Designing a nanobody against a jacalin-type lectin domain

Our target is a jacalin-type lectin domain-containing protein from asterids: METQKMLIKLGSIENTQGEVWDHQGKTEVAEIFISYGDHVINFVQFLYVENECLVLSERQGSTTIGKFFTLVKLNYPDEFLTSITGTCGLHAGRIVVKSITFGTNQGVRGPFGNKNAGVNIVGDTVFNFLMGKDRQCFGGFHGSTIKGVLESIGVYVKPTTTPRKT

Our starting binder is a nanobody of 121 residues: QVQLQESGGGLVQPGGSLRLSCAASGRIFGDYLESWFRQAPGKEREFVAVAYQRVGATFYADSVQGRFTVSRDDAKNTVYLQMNSLKPEDTAVYYCAIRVQTGGSFQVDYWGQGTQVTVSA

Co-folded model of the target and the binder:
Amino acid sequence: METQKMLIKLGSIENTQGEVWDHQGKTEVAEIFISYGDHVINFVQFLYVENECLVLSERQGSTTIGKFFTLVKLNYPDEFLTSITGTCGLHAGRIVVKSITFGTNQGVRGPFGNKNAGVNIVGDTVFNFLMGKDRQCFGGFHGSTIKGVLESIGVYVKPTTTPRKT
Amino acid sequence: QVQLQESGGGLVQPGGSLRLSCAASGRIFGDYLESWFRQAPGKEREFVAVAYQRVGATFYADSVQGRFTVSRDDAKNTVYLQMNSLKPEDTAVYYCAIRVQTGGSFQVDYWGQGTQVTVSA
Repeated sequence: METQKMLIKLGSIENTQGEVWDHQGKTEVAEIFISYGDHVINFVQFLYVENECLVLSERQGSTTIGKFFTLVKLNYPDEFLTSITGTCGLHAGRIVVKSITFGTNQGVRGPFGNKNAGVNIVGDTVFNFLMGKDRQCFGGFHGSTIKGVLESIGVYVKPTTTPRKT
Repeated sequence: QVQLQESGGGLVQPGGSLRLSCAASGRIFGDYLESWFRQAPGKEREFVAVAYQRVGATFYADSVQGRFTVSRDDAKNTVYLQMNSLKPEDTAVYYCAIRVQTGGSFQVDYWGQGTQVTVSA
């Protein structure tokens, strides 16, 4: 009987208006495709490793490139995600993700999107999801999309447990 | 060194088709992105299409989605842009480009010289 580890969902939004997507359990990320504009993240798409094979996720957001596009290639398997930070705020009457930065054990990837979104705009919020310093802490991405852009993004985190004294 | 040469541009009527080619000479080590850009007079250069060879992923600008298709002939080391249902607003100089990722960051860009596409009645 294998003990199932509990995952903690960070970044849940109770009042999302868009379509929810969920990659729970996709714990090994090699590459991240991201398209972004001045005020939005057009899409994210992940290249996961599953059973030693590369598995390209569905594209989350727009099906097309916006103003900017890049590939975040992690130095997998040595490099792994440790945090995700960014900003959300109002754009075109909707709350959207405006910027994302990926933190890893080897440094920072990003920011992608409008670097100043939270500085001069009332109502923007900052998110900062810390997963931990061990590769085993990341439990997958989740989020939502609305009208062809990213509405929300979050992560699952595997808590670290210390064996009980007996 | 990598050198890129575009060909296949020209004058075409609205609704017509063209196939652009981008031949690469030299060796590219590692993973890389193959891109098509275009620049109309007085406008900034913009993305048209991107291909990632490692997993066969392709990405298109909204203005060309469903009309343009990237493909590759590995034997000829050539990338193609098939352009269908051409419109006057597709008139531009089209560039191919390769971006190489070294050590976890993109450090090297190679650009072709461009090929003119003109869509006019």

The site lies mostly on the target's strands. It offers a hydrophobic surface that includes F33, F43, L47, F69, L71 and the loop residue I65, with charged E31 and K73 alongside. The nanobody meets it largely through CDR2 and the neighbouring framework. Numbering is sequential along each chain rather than by an antibody scheme, and every change is made to the binder. All the structures and effects you will meet are computed, and none comes from experiment.

Trial 1. We begin in CDR1 with L33->V, where the leucine rests against target L71. Predicted affinity after the change stands below that of the starting design, so leucine stays. Valine still touches target L71, but it is shorter and branches closer to the backbone, so it probably fits less snugly.

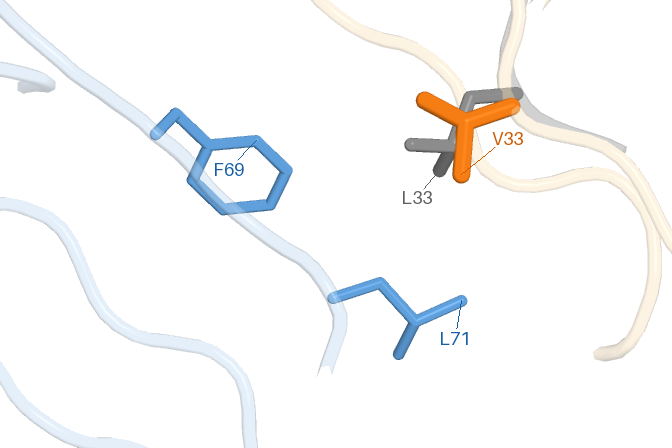
L33->V beside target F69 and L71, with the old side chain in gray, the new one in orange and the target's residues in blue. These views use one predicted model apiece and draw its polar contacts as dashes; the text follows the consensus of the predictions, so the two can differ.

Trial 2. Next is F59->L in CDR2. This phenylalanine sits among target F33, F43, R59, I65 and F69. Compared with the best design so far, the change is predicted to reduce affinity sharply, and we drop it. The binder can no longer be placed reliably on the target. Leucine is hydrophobic too, which suggests that this aromatic patch also needs the size and flat face of a ring.

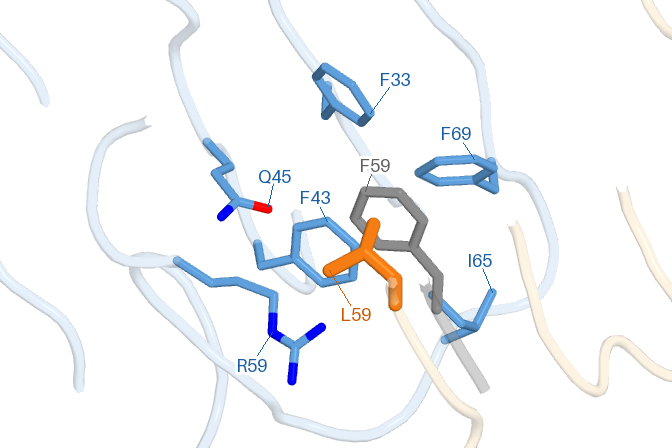
F59->L among target F33, F43, Q45, R59, I65 and F69.

Trial 3. Now take V55->M, also in CDR2, where the valine touches target L47. Swapping in methionine is expected to leave the nanobody a much weaker binder, so we set it aside. Methionine keeps target L47 and also reaches target L54, so the contacts alone don't explain the loss. Perhaps its long, flexible chain is awkward to accommodate here.

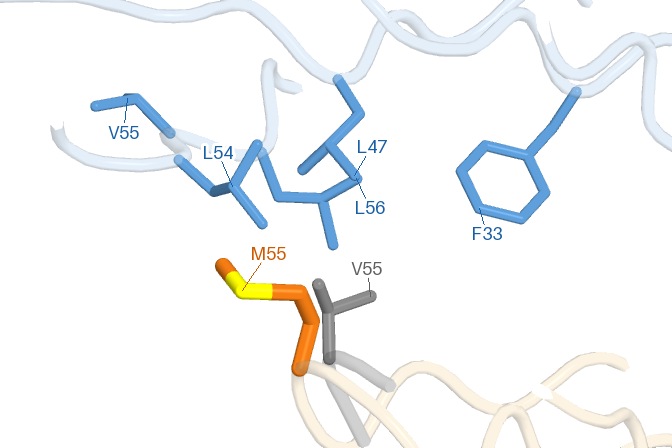
V55->M near target F33, L47, L54, V55 and L56.

Trial 4. Y52->S changes a CDR2 tyrosine that hydrogen-bonds to target E31 and lies against target E31, F33 and L71. By the prediction, this strongly disfavors complex formation, and tyrosine stays. No dependable bound arrangement emerges. Serine has a hydroxyl too, but it is probably too short to reach the glutamate or cover the hydrophobic residues beside it.

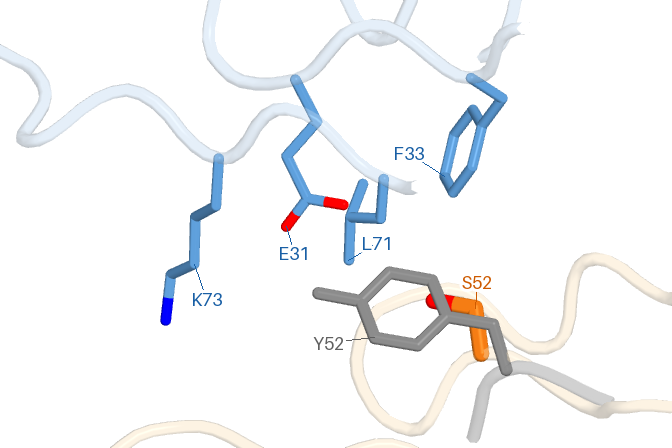
Y52->S with target E31, F33, L71 and K73.

Trial 5. At the same position we try Y52->R, again replacing the ring that touches target E31, F33 and L71. Computed affinity stands about level with that of the best design so far, which we keep. Arginine forms a salt bridge with target E31 and still lies against target F33 and L71. A long side chain ending in hydrogen-bond donors can apparently do both of the tyrosine's jobs.

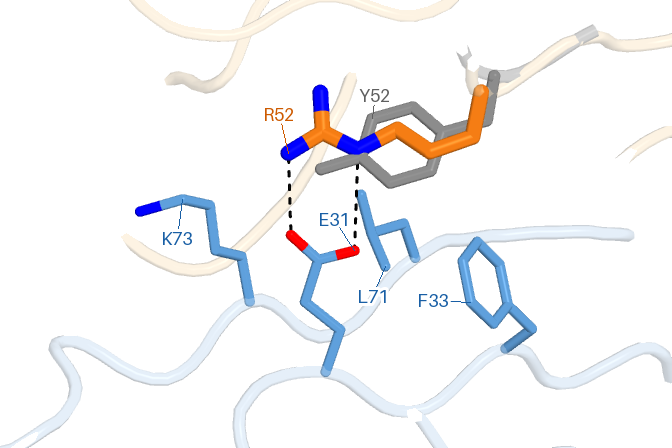
Y52->R with target E31, F33, L71 and K73.

Trial 6. R54->D reverses a charge in CDR2. The arginine makes a salt bridge with target E31, touches target L54 and sits near the like charge of target K73. The change is predicted to reduce affinity greatly, and it is not kept. The modelled complex becomes uncertain. Aspartate might suit the target's lysine, but losing the bridge and facing a negative glutamate probably matters more.

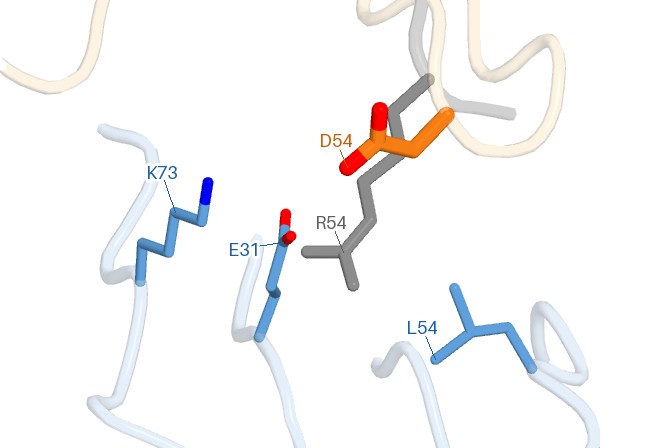
R54->D near target E31, L54 and K73.

Trial 7. F59->Y adds a hydroxyl to the ring nestled among target F33, F43, R59, I65 and F69. The swap is expected to leave the nanobody about as good a binder, so we stay with phenylalanine. Tyrosine retains all those neighbours and adds a hydrogen bond to target Q45. That bond may do no more than repay the cost of taking the hydroxyl out of water.

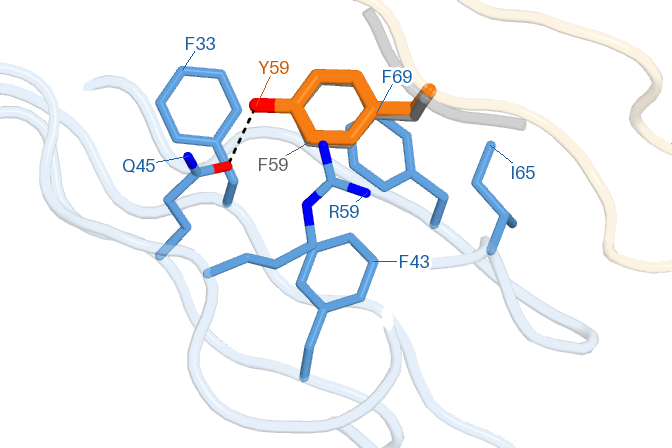
F59->Y among target F33, F43, Q45, R59, I65 and F69.

Trial 8. With R54->K we return to the arginine that pairs with target E31 and touches target L54. This change is predicted to favor complex formation, and it becomes part of the best design so far. Lysine keeps the salt bridge, remains near target K73 and gives up the contact with target L54. Those contacts don't account for the gain, though the smaller charged tip may fit more easily beside the glutamate.

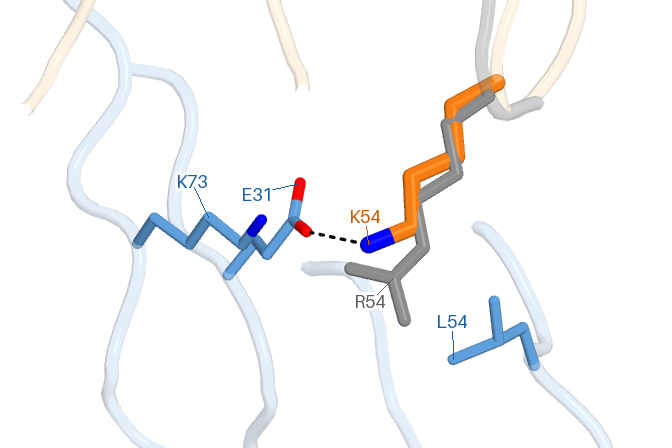
R54->K near target E31, L54 and K73.

Trial 9. Carrying binder K54 forward, we make F59->S, replacing the ring that contacts target F33, F43, R59, I65 and F69. Predicted affinity stands far below that of the best design so far, and the ring stays. There is no trustworthy structure to inspect. A small polar side chain would presumably leave the hydrophobic patch uncovered.

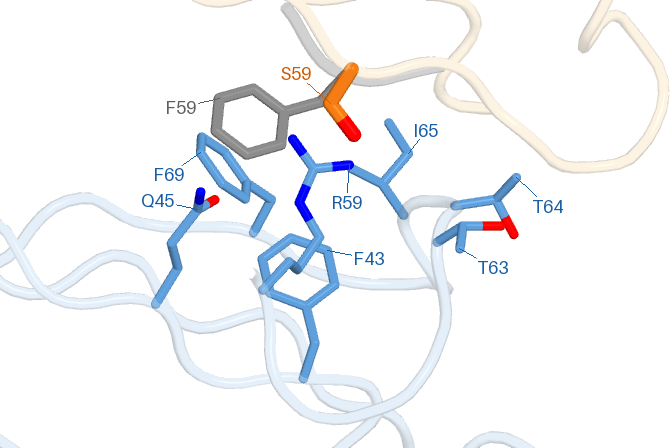
F59->S laid onto the earlier design's pose, with target F43, Q45, R59, T63, T64, I65 and F69.

Trial 10. F59->A puts a methyl group in place of that ring, among the same target residues. Compared with the best design so far, this is predicted to reduce affinity severely, so we discard it. Again the binder finds no convincing position. Since alanine is nonpolar, the trouble it shares with serine is probably the missing bulk.

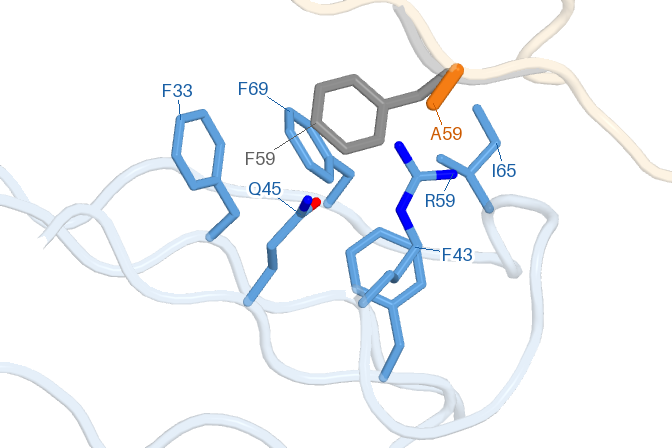
F59->A laid onto the earlier design's pose, with target F33, F43, Q45, R59, I65 and F69.

Trial 11. K54->N puts a neutral amide where lysine bridges to target E31, close to target K73. Swapping it in is expected to leave a far weaker binder, and lysine stays. How this variant would sit is unclear. Asparagine is shorter and uncharged, so, taken with the aspartate result, this suggests a need for a positive charge that can reach the glutamate.

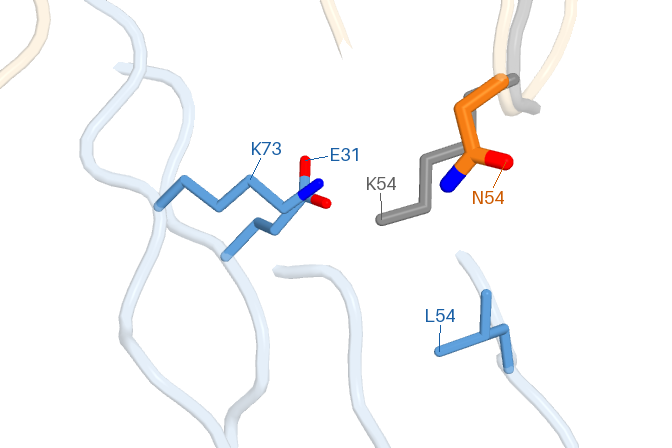
K54->N near target E31, L54 and K73.

Trial 12. Y52->E places an acid where tyrosine hydrogen-bonds to target E31 and covers target F33 and L71. In the prediction this disfavors complex formation, so we keep tyrosine. The new glutamate still touches target F33, but loses target L71 and sits near the like charge of target E31. Elsewhere, binder K54 and V55 pick up target L54, while binder D31 settles against target K73 and away from target E31. Repulsion and lost contacts at position 52 probably outweigh those adjustments.

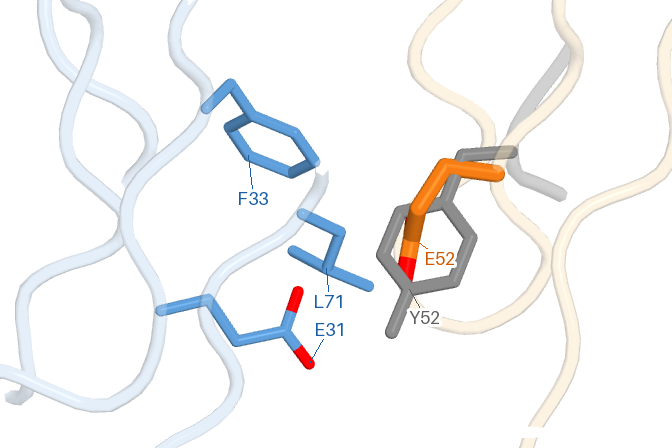
Y52->E with target E31, F33 and L71.

Trial 13. Here two changes come together, V55->I/D109->A. The valine touches target L47, while the CDR3 aspartate has no lasting contact with the target. Predicted affinity stands above that of the best design so far, and both changes go forward. Isoleucine reaches target F33, L47 and L56, and the alanine has no regular partner either. Binder D31 also gains packing against target K73, while binder Q101 loses it. Fuller hydrophobic contact at position 55 is a plausible reason, but neither change is tested alone, so we cannot assign the credit.

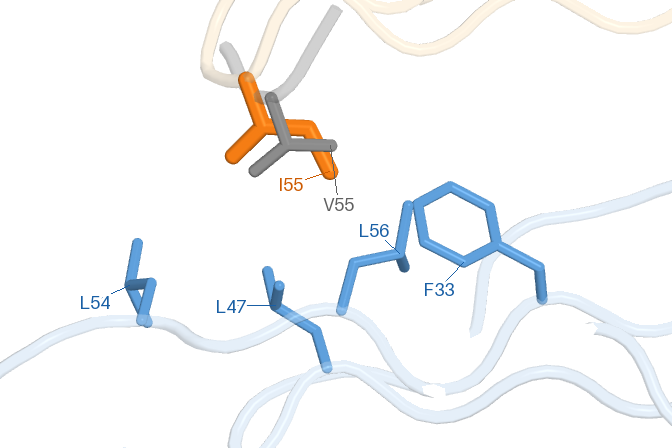
V55->I near target F33, L47, L54 and L56.

Trial 14. A57->V enlarges a CDR2 alanine that makes no consistent contact with the target. The change is predicted to roughly preserve affinity, and the best design so far keeps its alanine. Valine now touches target F33 and L56, and binder K54 is no longer close to target K73. However, the backbone hydrogen bond between binder T58 and target R59 disappears, so gains and losses may cancel.

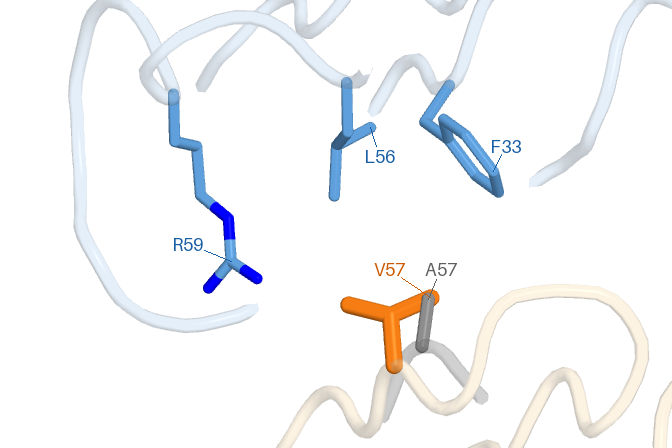
A57->V near target F33, L56 and R59.

Trial 15. R99->Q takes us to CDR3, where the arginine hydrogen-bonds to the backbone of target F69. Swapping in glutamine is expected to leave the nanobody a stronger binder, and this becomes the best design so far. Glutamine itself only grazes target F69. Further along the loop, though, binder Q101 regains target K73, and binder S105 comes against target T70 and F112. Removing the long, charged side chain may let the rest of CDR3 settle onto the target.

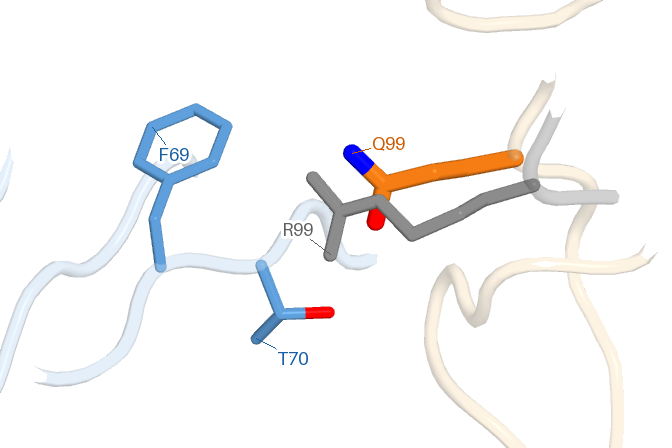
R99->Q beside target F69 and T70.

Trial 16. With binder Q99 in place, we try F59->Q at the ring surrounded by target F33, F43, R59, I65 and F69. This is predicted to disfavor complex formation heavily, and phenylalanine stays. No well-defined complex results. Glutamine has more reach than serine or alanine, but a flexible polar amide seems a poor substitute for a ring among these hydrophobic residues.

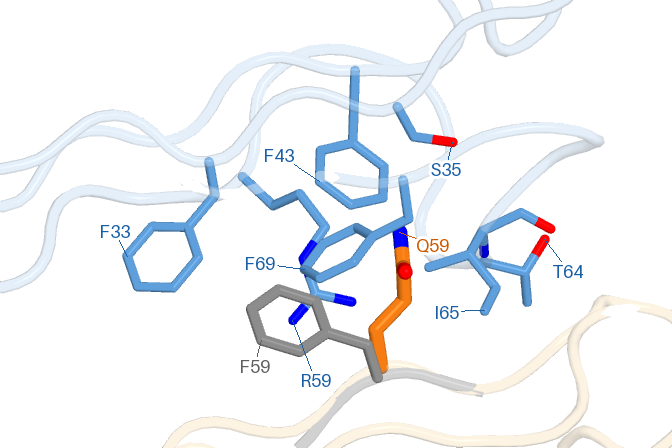
F59->Q laid onto the earlier design's pose, with target F33, S35, F43, R59, T64, I65 and F69.

Trial 17. V50->Y/Y52->F alters two CDR2 residues. The valine touches target F69, and the tyrosine hydrogen-bonds to target E31 while covering target F33 and L71. Computed affinity stands far below that of the best design so far, so neither change is kept. The binder's placement is too doubtful to read contacts from. A ring at position 50 may crowd the interface, and phenylalanine at 52 lacks the hydroxyl for the hydrogen bond, but we cannot separate the two effects.

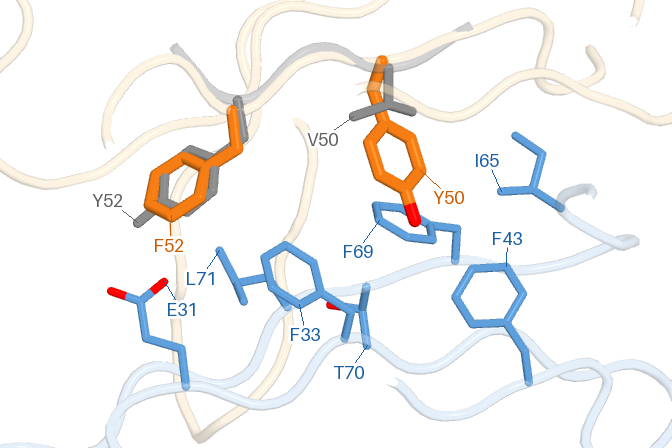
V50->Y/Y52->F laid onto the earlier design's pose, with target E31, F33, F43, I65, F69, T70 and L71.

The best design overall comes from trial 15 and carries R54->K/V55->I/R99->Q/D109->A. It is predicted to bind far better than the start, and its interface is modelled with confidence. Here is its sequence: QVQLQESGGGLVQPGGSLRLSCAASGRIFGDYLESWFRQAPGKEREFVAVAYQKIGATFYADSVQGRFTVSRDDAKNTVYLQMNSLKPEDTAVYYCAIQVQTGGSFQVAYWGQGTQVTVSA

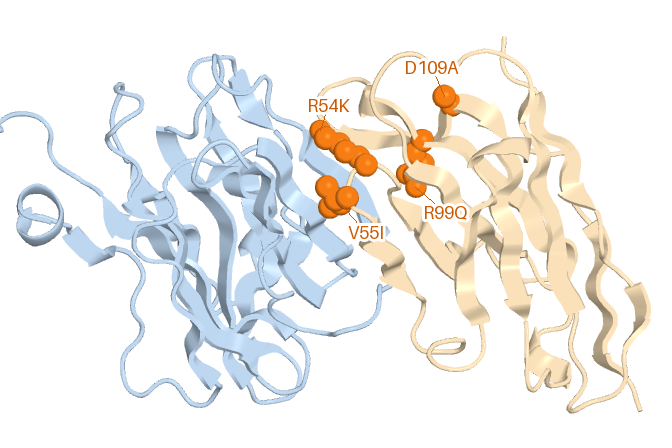
The whole final complex, with the target in pale blue, the binder in pale orange and the side chains that differ from the start as orange spheres.

So what does this target want from a binder? The predictions favor an aromatic ring at binder position 59, set among target F33, F43, I65 and F69. Phenylalanine and tyrosine serve about equally. They also favor long side chains that complement target E31: tyrosine or arginine at binder position 52, which also cover target F33 and L71, and a positive charge at 54, with lysine ahead of arginine.

Around that core, the favored binder has leucine at 33, valine at 50 and isoleucine at 55, the last tested only together with alanine at 109. Its framework takes part as well, with F47 against target I65, F68 and F69, and Y60 pairing backbone to backbone with target I65. In CDR3, the predictions prefer glutamine to arginine at 99, apparently for the sake of the loop as a whole. In the final model, that loop uses Q101, G104, S105 and F106 to engage target T70, L71, K73, R109 and F112, partly through backbone hydrogen bonds.

What the predictions advise against in the binder is giving up the ring at 59, putting short polar or acidic side chains at 52 or 54, shortening 33 to valine, using methionine at 55, or combining tyrosine at 50 with phenylalanine at 52. An added contact alone is no promise of better predicted affinity. The favored designs keep the target's aromatic patch covered and its E31 paired.